Engineer: The target is a CopY family transcriptional repressor from Streptomyces: MPRPLGELEDAVMTRVWKWNRPVTVREVLEDLQKERSIAYTTVMTVMDNLHQKGWVRREAEGRAYRYTAVSTRAAYSAALMNEALATSDNQAAALVAFFGMMSPEQREALRDAVRVVQPDGPGEGTDDTGR

The starting design is a 72-residue minibinder: DEEDEEVESDEEFEKQMSYMYEDMIEVGLEDAKKGGMSPKEAKAKVKKEYKKFYKKFKKRRERRKRRAAAAQ

Co-folded model of the target and the binder:
């Protein structure tokens, strides 16, 4: 069961996900400092907490750890959405309401995403002829 | 979860803290260049800050060790 990130944890993970490469505490700190006053040791502590909670993995490279997200932001968002849906007493009604909140652009994106995730769609696997 | 069951060795903990210290030094020296502080003063400031940080992390580790022991 995914746990919602706290405000600072979310701010850190937003950057880790955005960069999508191994990053140091210094890199995260410098970017956060563009928006807020925050101490280096605070960012170190948050990143260590995220590591201990399994949100990031780390590797020693030279004199510092580099951190990488374990999952994508999309996977995290999907887990939160799935949990919200699972707690509904009427999942079909919740989905209908959610679709009603979507813009036309979002609905089209959803239609495209459904085509992408169809496991048995045309062109899946090696079966493109003679069936 | 690994944080409940697998507490690192004393050697690995000290290695982790060493990496963090080196990073703190690098940041402190870079800040000193911007602010006009000498490298000697910057290192002294970082060492004071690291001492507090180390105590905090060691306390966190001791709590993790107690939890792991109670779970056995």
């Amino acid at each position: 069961m995914p746990r919602p990130l706290g405000e600072l944890e979310d701010a850190v993970m937003t950057r880790v996900w955005k960069w999508n490469r191994p990053v140091t505490v210094r890199e995260v700190l410098e970017d956060l400092q563009k928006e807020r006053s925050i101490a280096y040791t605070t960012v170190m502590t948050v990143m260590d907490n995220l590591h201990q909670k399994g949100w990031v993995r780390r590797e020693a490279e030279g004199r510092a750890y580099r951190y990488t997200a374990v999952s994508t932001r999309a996977a995290y968002s999907a887990a939160l959405m799935n949990e919200a849906l699972a707690t509904s007493d009427n999942q079909a009604a919740a989905l209908v309401a959610f679709f009603g909140m979507m813009s036309p652009e979002q609905r089209e994106a959803l239609r495209d995403a459904v085509r992408v995730v169809q496991p048995d769609g045309p062109g899946e696997g090696t079966d493109d002829t003679g069936r | 979860d690994e944080e409940d069951e697998e507490v690192e060795s004393d050697e690995e903990f000290e290695k982790q803290m060493s990496y963090m210290y080196e990073d703190m030094i690098e940041v402190g020296l870079e800040d000193a260049k911007k602010g006009g502080m000498s490298p000697k003063e910057a290192k002294a400031k970082v060492k004071k800050e690291y001492k507090k940080f180390y105590k905090k992390f060691k306390k966190r580790r001791e709590r993790r060790k107690r939890r792991a022991a109670a779970a056995q």

How does it sit?

Analyst: All structures and outcomes here are computed, and none is confirmed by experiment. Two binder helices meet the target. On the first, Met20, Met24 and Val27 cover the target's patch of Tyr40, Thr41 and Met44, and Asp23 hydrogen-bonds to Tyr40. The binder's Gln16 and Tyr19 lie against the target's Tyr65, while its Glu22 pairs with Arg63, and Glu26 and Glu30 with Arg26. From the second helix, Phe53, Phe57, Arg60 and Arg64 follow the target helix from Thr41 to Gln52.

Engineer: Does a candidate with Tyr19→Phe and Lys56→Phe bind more tightly than the start?

Analyst: No, less tightly, by prediction. Tyr19 rests on the target's Ala60, Arg63 and Tyr65, while Lys56 only grazes Thr45. The candidate has no reliable placement, so its contacts cannot show which edit is responsible.

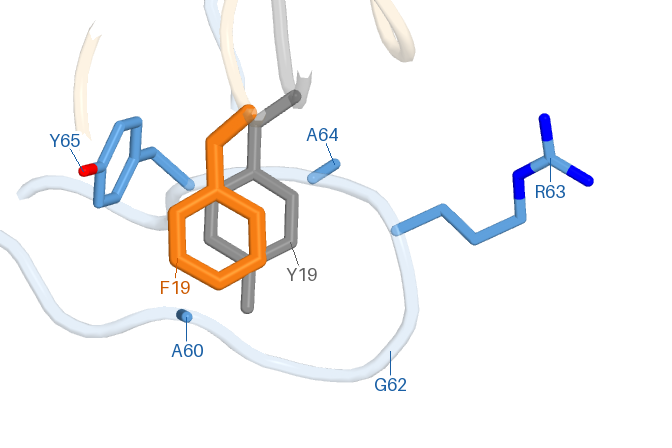
Tyr19→Phe near the target's Ala60, Arg63 and Tyr65, with the old side chain gray, the new one orange and target residues blue. Only one of the repeated predictions is pictured each time, with dashes for its possible hydrogen bonds; only those that persist from model to model count as bonds in the text.

Engineer: Do Tyr19→Met and Glu26→Lys make a poorer binder?

Analyst: Yes, a poorer one is predicted, with no dependable pose. Methionine removes an aromatic ring, and lysine puts a positive charge where Glu26 pairs with the target's Arg26. Either could hurt.

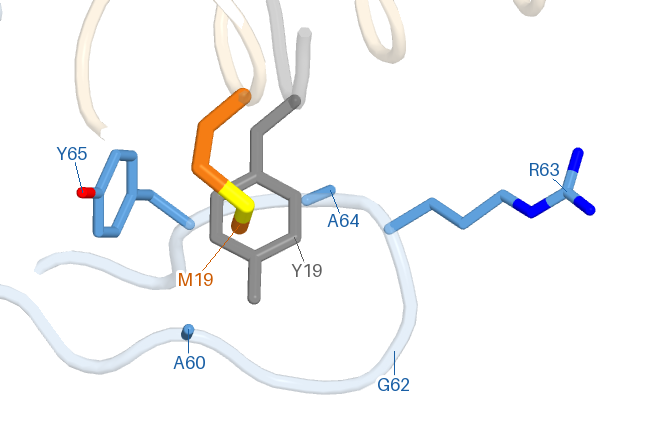
Tyr19→Met near the target's Ala60, Arg63 and Tyr65.

Engineer: Does Glu22→Tyr impair binding?

Analyst: No, predicted binding is left intact. The salt bridge to the target's Arg63 gives way to a ring lying against it, and a few contacts elsewhere drop out, including Glu26's bridge to Arg26. The start remains the running best.

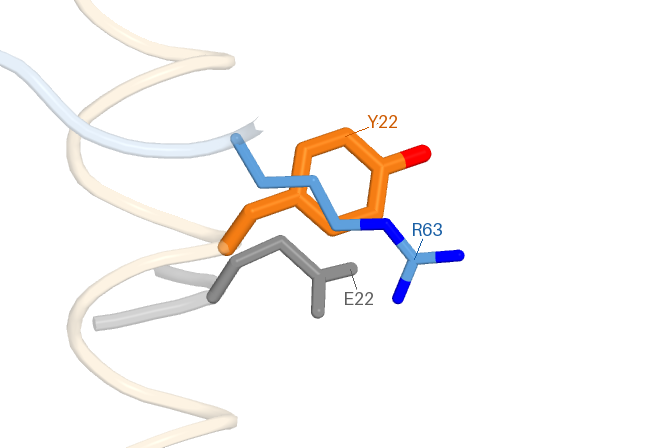
Glu22→Tyr beside the target's Arg63.

Engineer: How do Glu6→Thr and Gln16→Met alter recognition of the target?

Analyst: Predicted recognition improves, making this the running best. Gln16 hydrogen-bonds to the target's Asp48 and Arg58; methionine gives that up, keeps touching Tyr65 and reaches Met44. The binder's Asp4 also meets Gln52. Position 6 makes no lasting contact either way, so better nonpolar packing at 16 is plausible, but the edits are not separated.

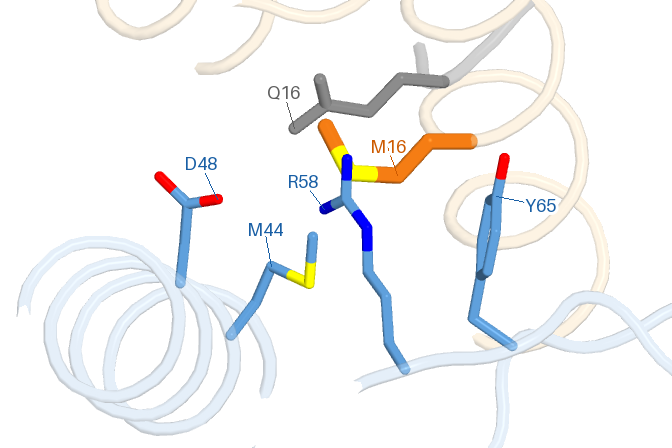
Gln16→Met among the target's Met44, Asp48, Arg58 and Tyr65.

Engineer: Do Tyr19→Phe and Glu22→Ile give tighter binding than the running best?

Analyst: No, it is modelled as about equally tight. Phenylalanine keeps the target's Arg63, Ala64 and Tyr65 and adds Ala60, while isoleucine leans on Arg63 in place of the salt bridge. Neither edit is kept.

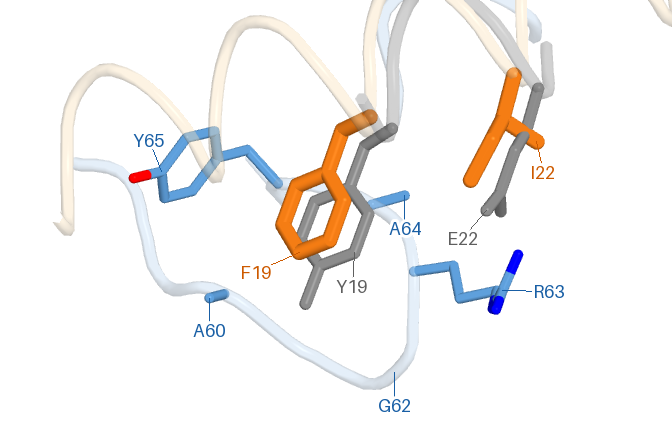
Tyr19→Phe and Glu22→Ile near the target's Ala60, Arg63, Ala64 and Tyr65.

Engineer: Is a candidate with Glu22→Asp and Arg67→Gln a poorer binder?

Analyst: No, an equivalent one is predicted. The shorter acid still pairs with the target's Arg63, and position 67 has no stable contact before or after.

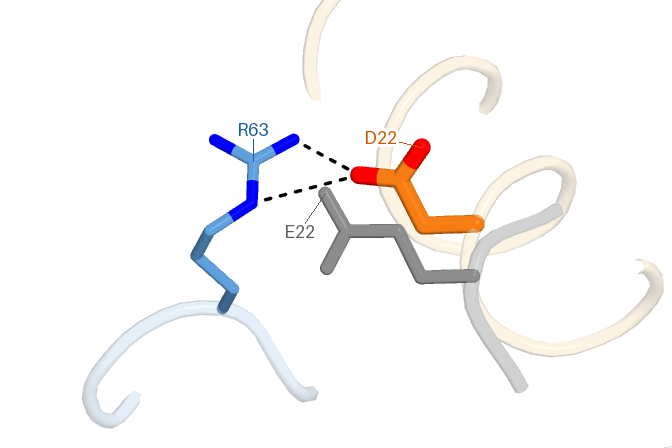
Glu22→Asp beside the target's Arg63.

Engineer: Do Asp23→Leu and Arg60→Asn impair binding?

Analyst: Yes, predicted binding is severely impaired, and the pose becomes uncertain. Leucine cannot make Asp23's hydrogen bond to the target's Tyr40. Asparagine is shorter and uncharged where Arg60 bridges to Asp48 and bonds to Asn49. Either loss, or both, may explain it.

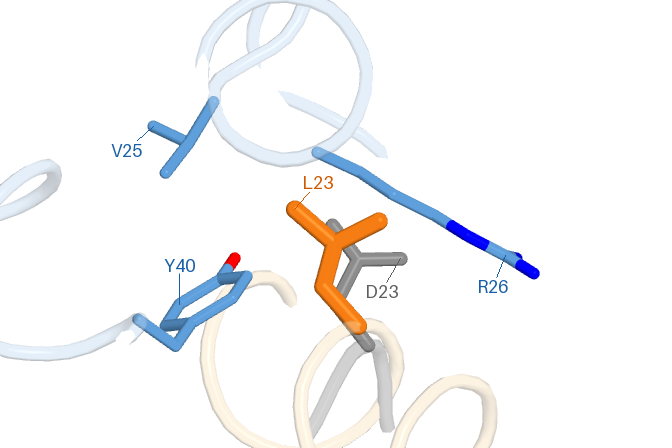
Asp23→Leu, laid onto the earlier design's pose, near the target's Val25, Arg26 and Tyr40.

Engineer: How does Glu22→Arg alter recognition?

Analyst: It worsens sharply in the prediction, leaving no trustworthy pose. Tyrosine and isoleucine are tolerated here, so losing the salt bridge seems insufficient as a reason. Repulsion between the new arginine and the target's Arg63 is more likely.

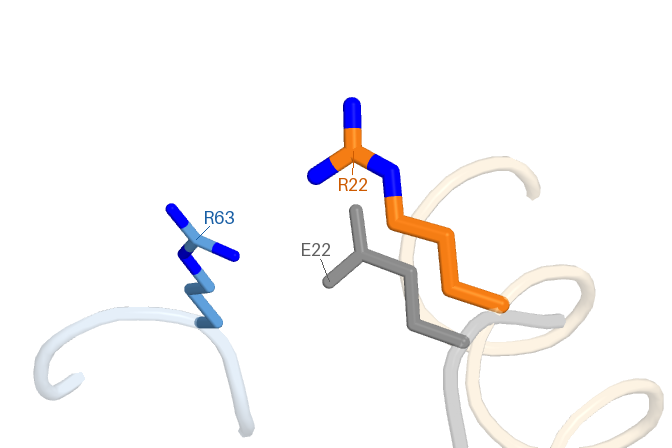
Glu22→Arg beside the target's Arg63.

Engineer: Does the Met20→Pro candidate bind more tightly?

Analyst: No, less tightly, as computed. Proline still touches the target's Tyr40 and Met44, though the binder's Asp4 leaves Gln52. Proline lacks the backbone hydrogen that a helix needs, so it probably strains the first helix.

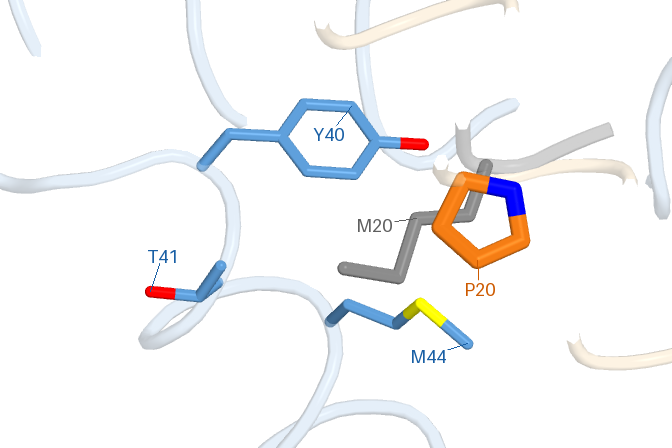
Met20→Pro near the target's Tyr40, Thr41 and Met44.

Engineer: Is the Asp4→Tyr candidate a poorer binder?

Analyst: No, it is predicted to be a far better one, and becomes the running best. Asp4, in the binder's opening loop, touches the target's Gln52, yet tyrosine finds no lasting partner. The binder's Glu8 gains a salt bridge to Arg58, and Phe57 leaves Thr45. The loop may settle differently, but the contacts do not fully explain so large a gain.

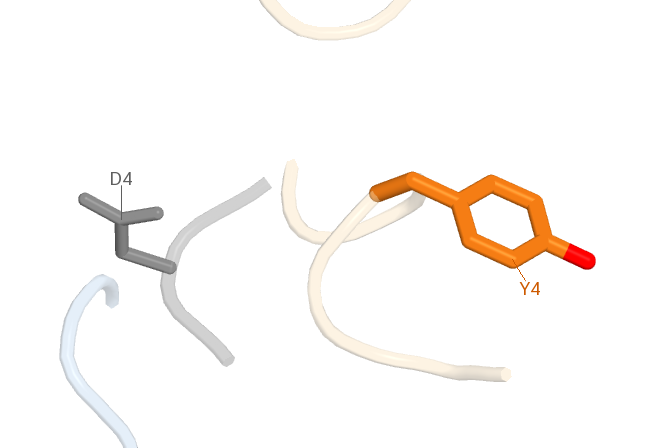
Asp4→Tyr, with the old binder laid onto the new pose and no target residue close enough to draw.

Engineer: Does Met20→Ala impair binding?

Analyst: No, it improves predicted binding and is carried forward. Alanine keeps the target's Tyr40 and Met44 but no longer reaches Thr41. The binder's Phe57 regains Thr45, while salt bridges from Glu22 to Arg63 and Asp23 to Arg26 lapse. A small side chain that, unlike proline, favors a helix may let the surfaces fit better.

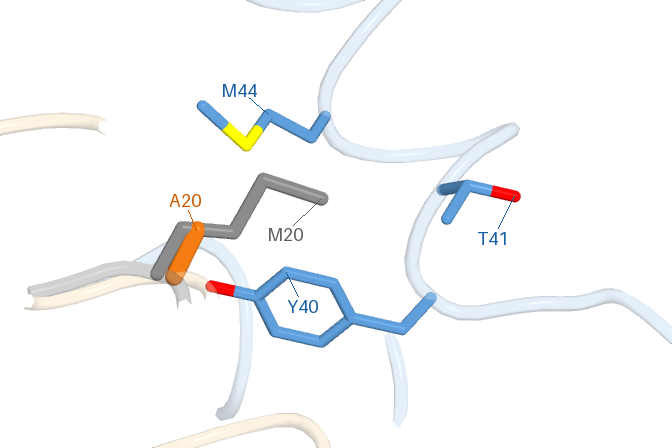
Met20→Ala near the target's Tyr40, Thr41 and Met44.

Engineer: How do Glu12→Ile and Ala20→Leu alter recognition?

Analyst: Modelled recognition becomes much worse. Leucine still touches the target's Tyr40 and Met44, but the pose shifts, and the binder's Met16 loses Met44 and Arg58. Position 12 loses its backbone hydrogen bond to Tyr65 and only brushes Ala60. Crowding at 20 would fit alanine's advantage over methionine, though isoleucine may contribute too.

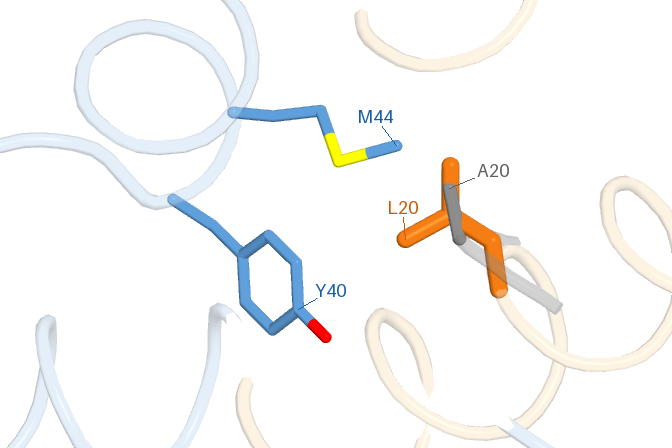
Ala20→Leu beside the target's Tyr40 and Met44.

Engineer: Do Tyr19→Phe and Glu22→Tyr tighten binding?

Analyst: No, expected binding is about the same. Phenylalanine keeps the target's Arg63, Ala64 and Tyr65. Glu22 now hardly reaches Arg63, and tyrosine makes no steady contact in its place.

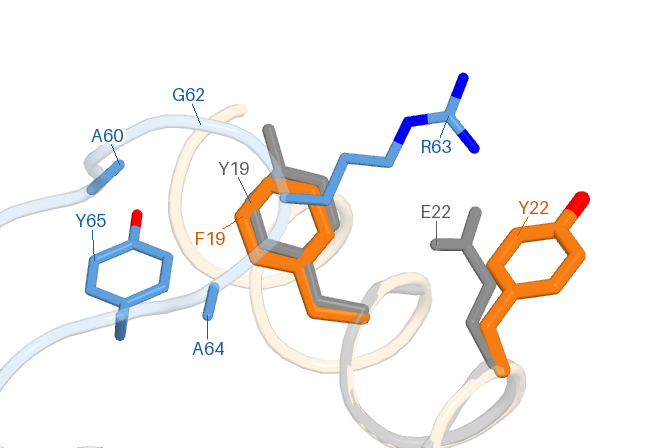
Tyr19→Phe and Glu22→Tyr near the target's Arg63, Ala64 and Tyr65.

Engineer: Does Glu22→Tyr alone make a poorer binder than this running best?

Analyst: No, the prediction is for an equivalent one. Trading a marginal contact with the target's Arg63 for none apparently costs little.

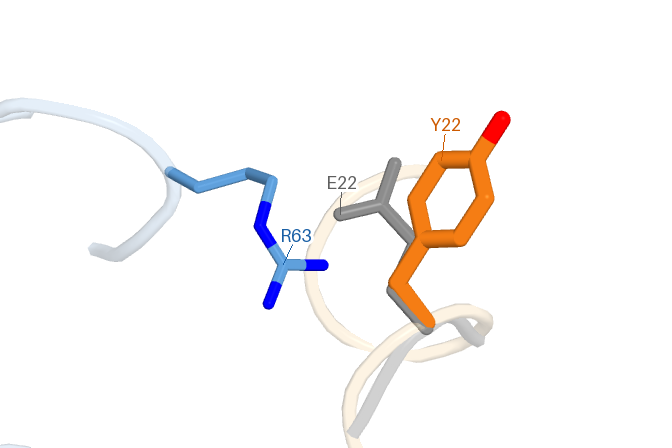
Glu22→Tyr near the target's Arg63.

Engineer: Does Tyr19→Phe alone impair binding?

Analyst: No, computed binding holds. The ring keeps the same target neighbors, so the hydroxyl looks dispensable. That points to Lys56→Phe as the trouble in the first candidate, although that candidate has a different background.

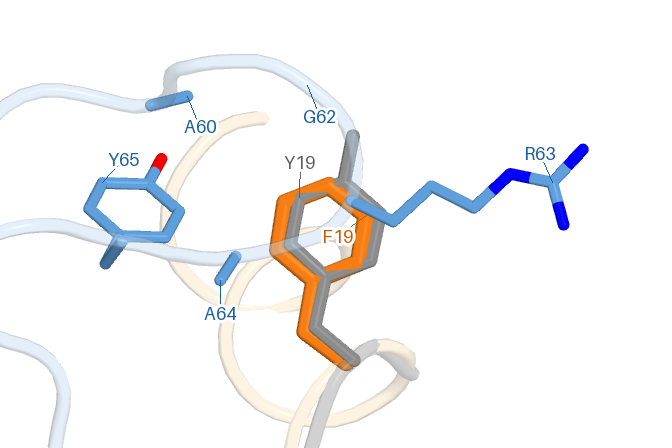
Tyr19→Phe near the target's Arg63, Ala64 and Tyr65.

Engineer: How does Glu8→Asp alter recognition?

Analyst: Predicted recognition is essentially unchanged. Aspartate keeps the salt bridge to the target's Arg58, so either acid seems able to reach from this loop. Added bridges, from the binder's Glu22 to Arg63 and Arg64 to Asp48, bring no clear gain.

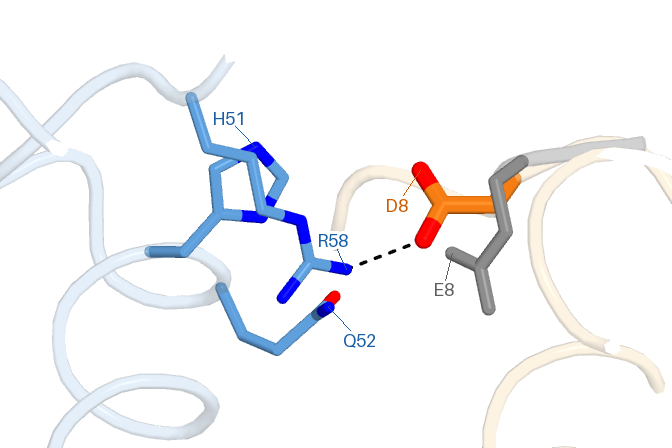
Glu8→Asp near the target's His51, Gln52 and Arg58.

Engineer: Does a candidate with Phe53→Trp and Phe57→Met bind more tightly?

Analyst: No, about as tightly, by prediction. Tryptophan keeps the target's Thr41 and Met44 and adds a hydrogen bond to Thr45. Methionine keeps Asp48 but loses Met44 and Thr45, and the binder's Ala20 also leaves Met44. Gains and losses may cancel.

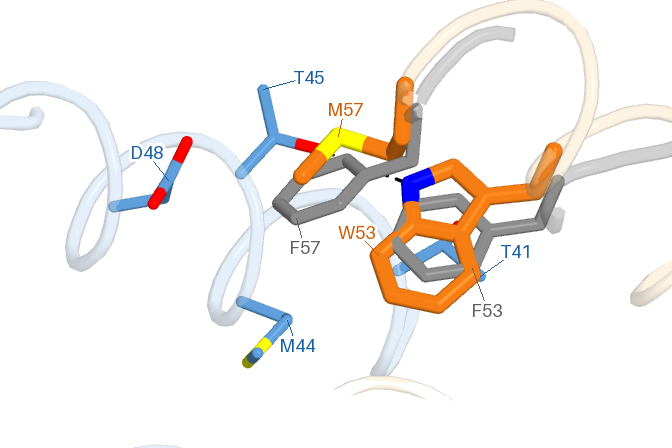
Phe53→Trp and Phe57→Met along the target's Thr41, Met44, Thr45 and Asp48.

Engineer: Is the Lys15→Gln candidate a poorer binder?

Analyst: No, it is modelled as equivalent. Lysine only skims the target's Ala60 and Tyr65, whereas glutamine rests against Tyr65 and hydrogen-bonds to it. The added contact brings no evident benefit, and the running best stays.

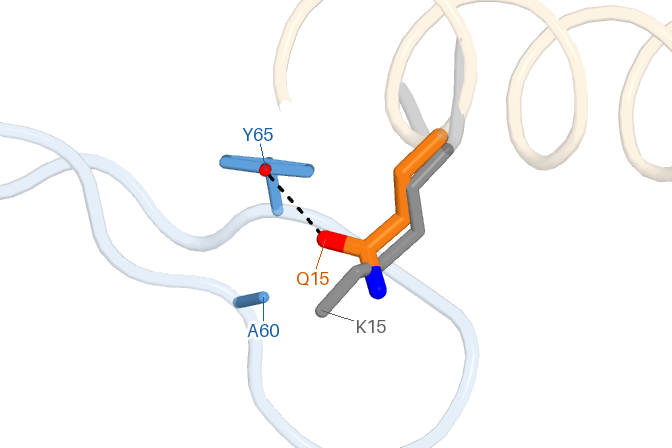
Lys15→Gln near the target's Ala60 and Tyr65.

Engineer: Which design is best overall?

Analyst: The one carrying Asp4→Tyr, Glu6→Thr, Gln16→Met and Met20→Ala, predicted to bind far better than the start, with a confidently modelled interface: DEEYETVESDEEFEKMMSYAYEDMIEVGLEDAKKGGMSPKEAKAKVKKEYKKFYKKFKKRRERRKRRAAAAQ

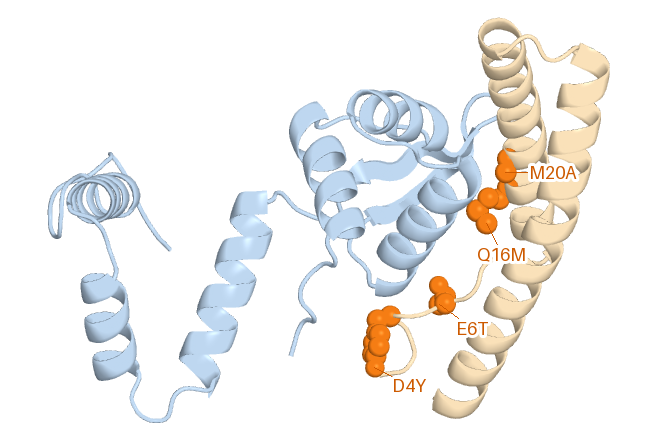
The whole final complex, with the target pale blue, the binder pale orange and side chains that differ from the start as orange spheres.

Engineer: What does this target want from a binder?

Analyst: The predictions favor nonpolar cover over the target's Tyr40, Thr41, Met44 and Tyr65. The binder supplies it with methionines at 16 and 24, an aromatic ring at 19, a small helix-forming residue at 20, and large hydrophobic side chains at 53 and 57. Tyrosine is favored over aspartate at 4, for unclear reasons.

Around that core, the favored design matches the target's charges and polar groups. An acid at 8 meets the target's Arg58, and acids at 26 and 30 meet Arg26. The binder's Asp23 bonds to Tyr40, its Arg60 to Asp48 and Asn49, and its Arg64 to Gln52. Most of these are not tested singly.

Position 22 accepts acidic or hydrophobic side chains, but the predictions disfavor arginine there and proline at 20. Paired edits also suggest caution with leucine at 20, isoleucine at 12, methionine at 19, lysine at 26, phenylalanine at 56, and removing the polar contacts at 23 and 60.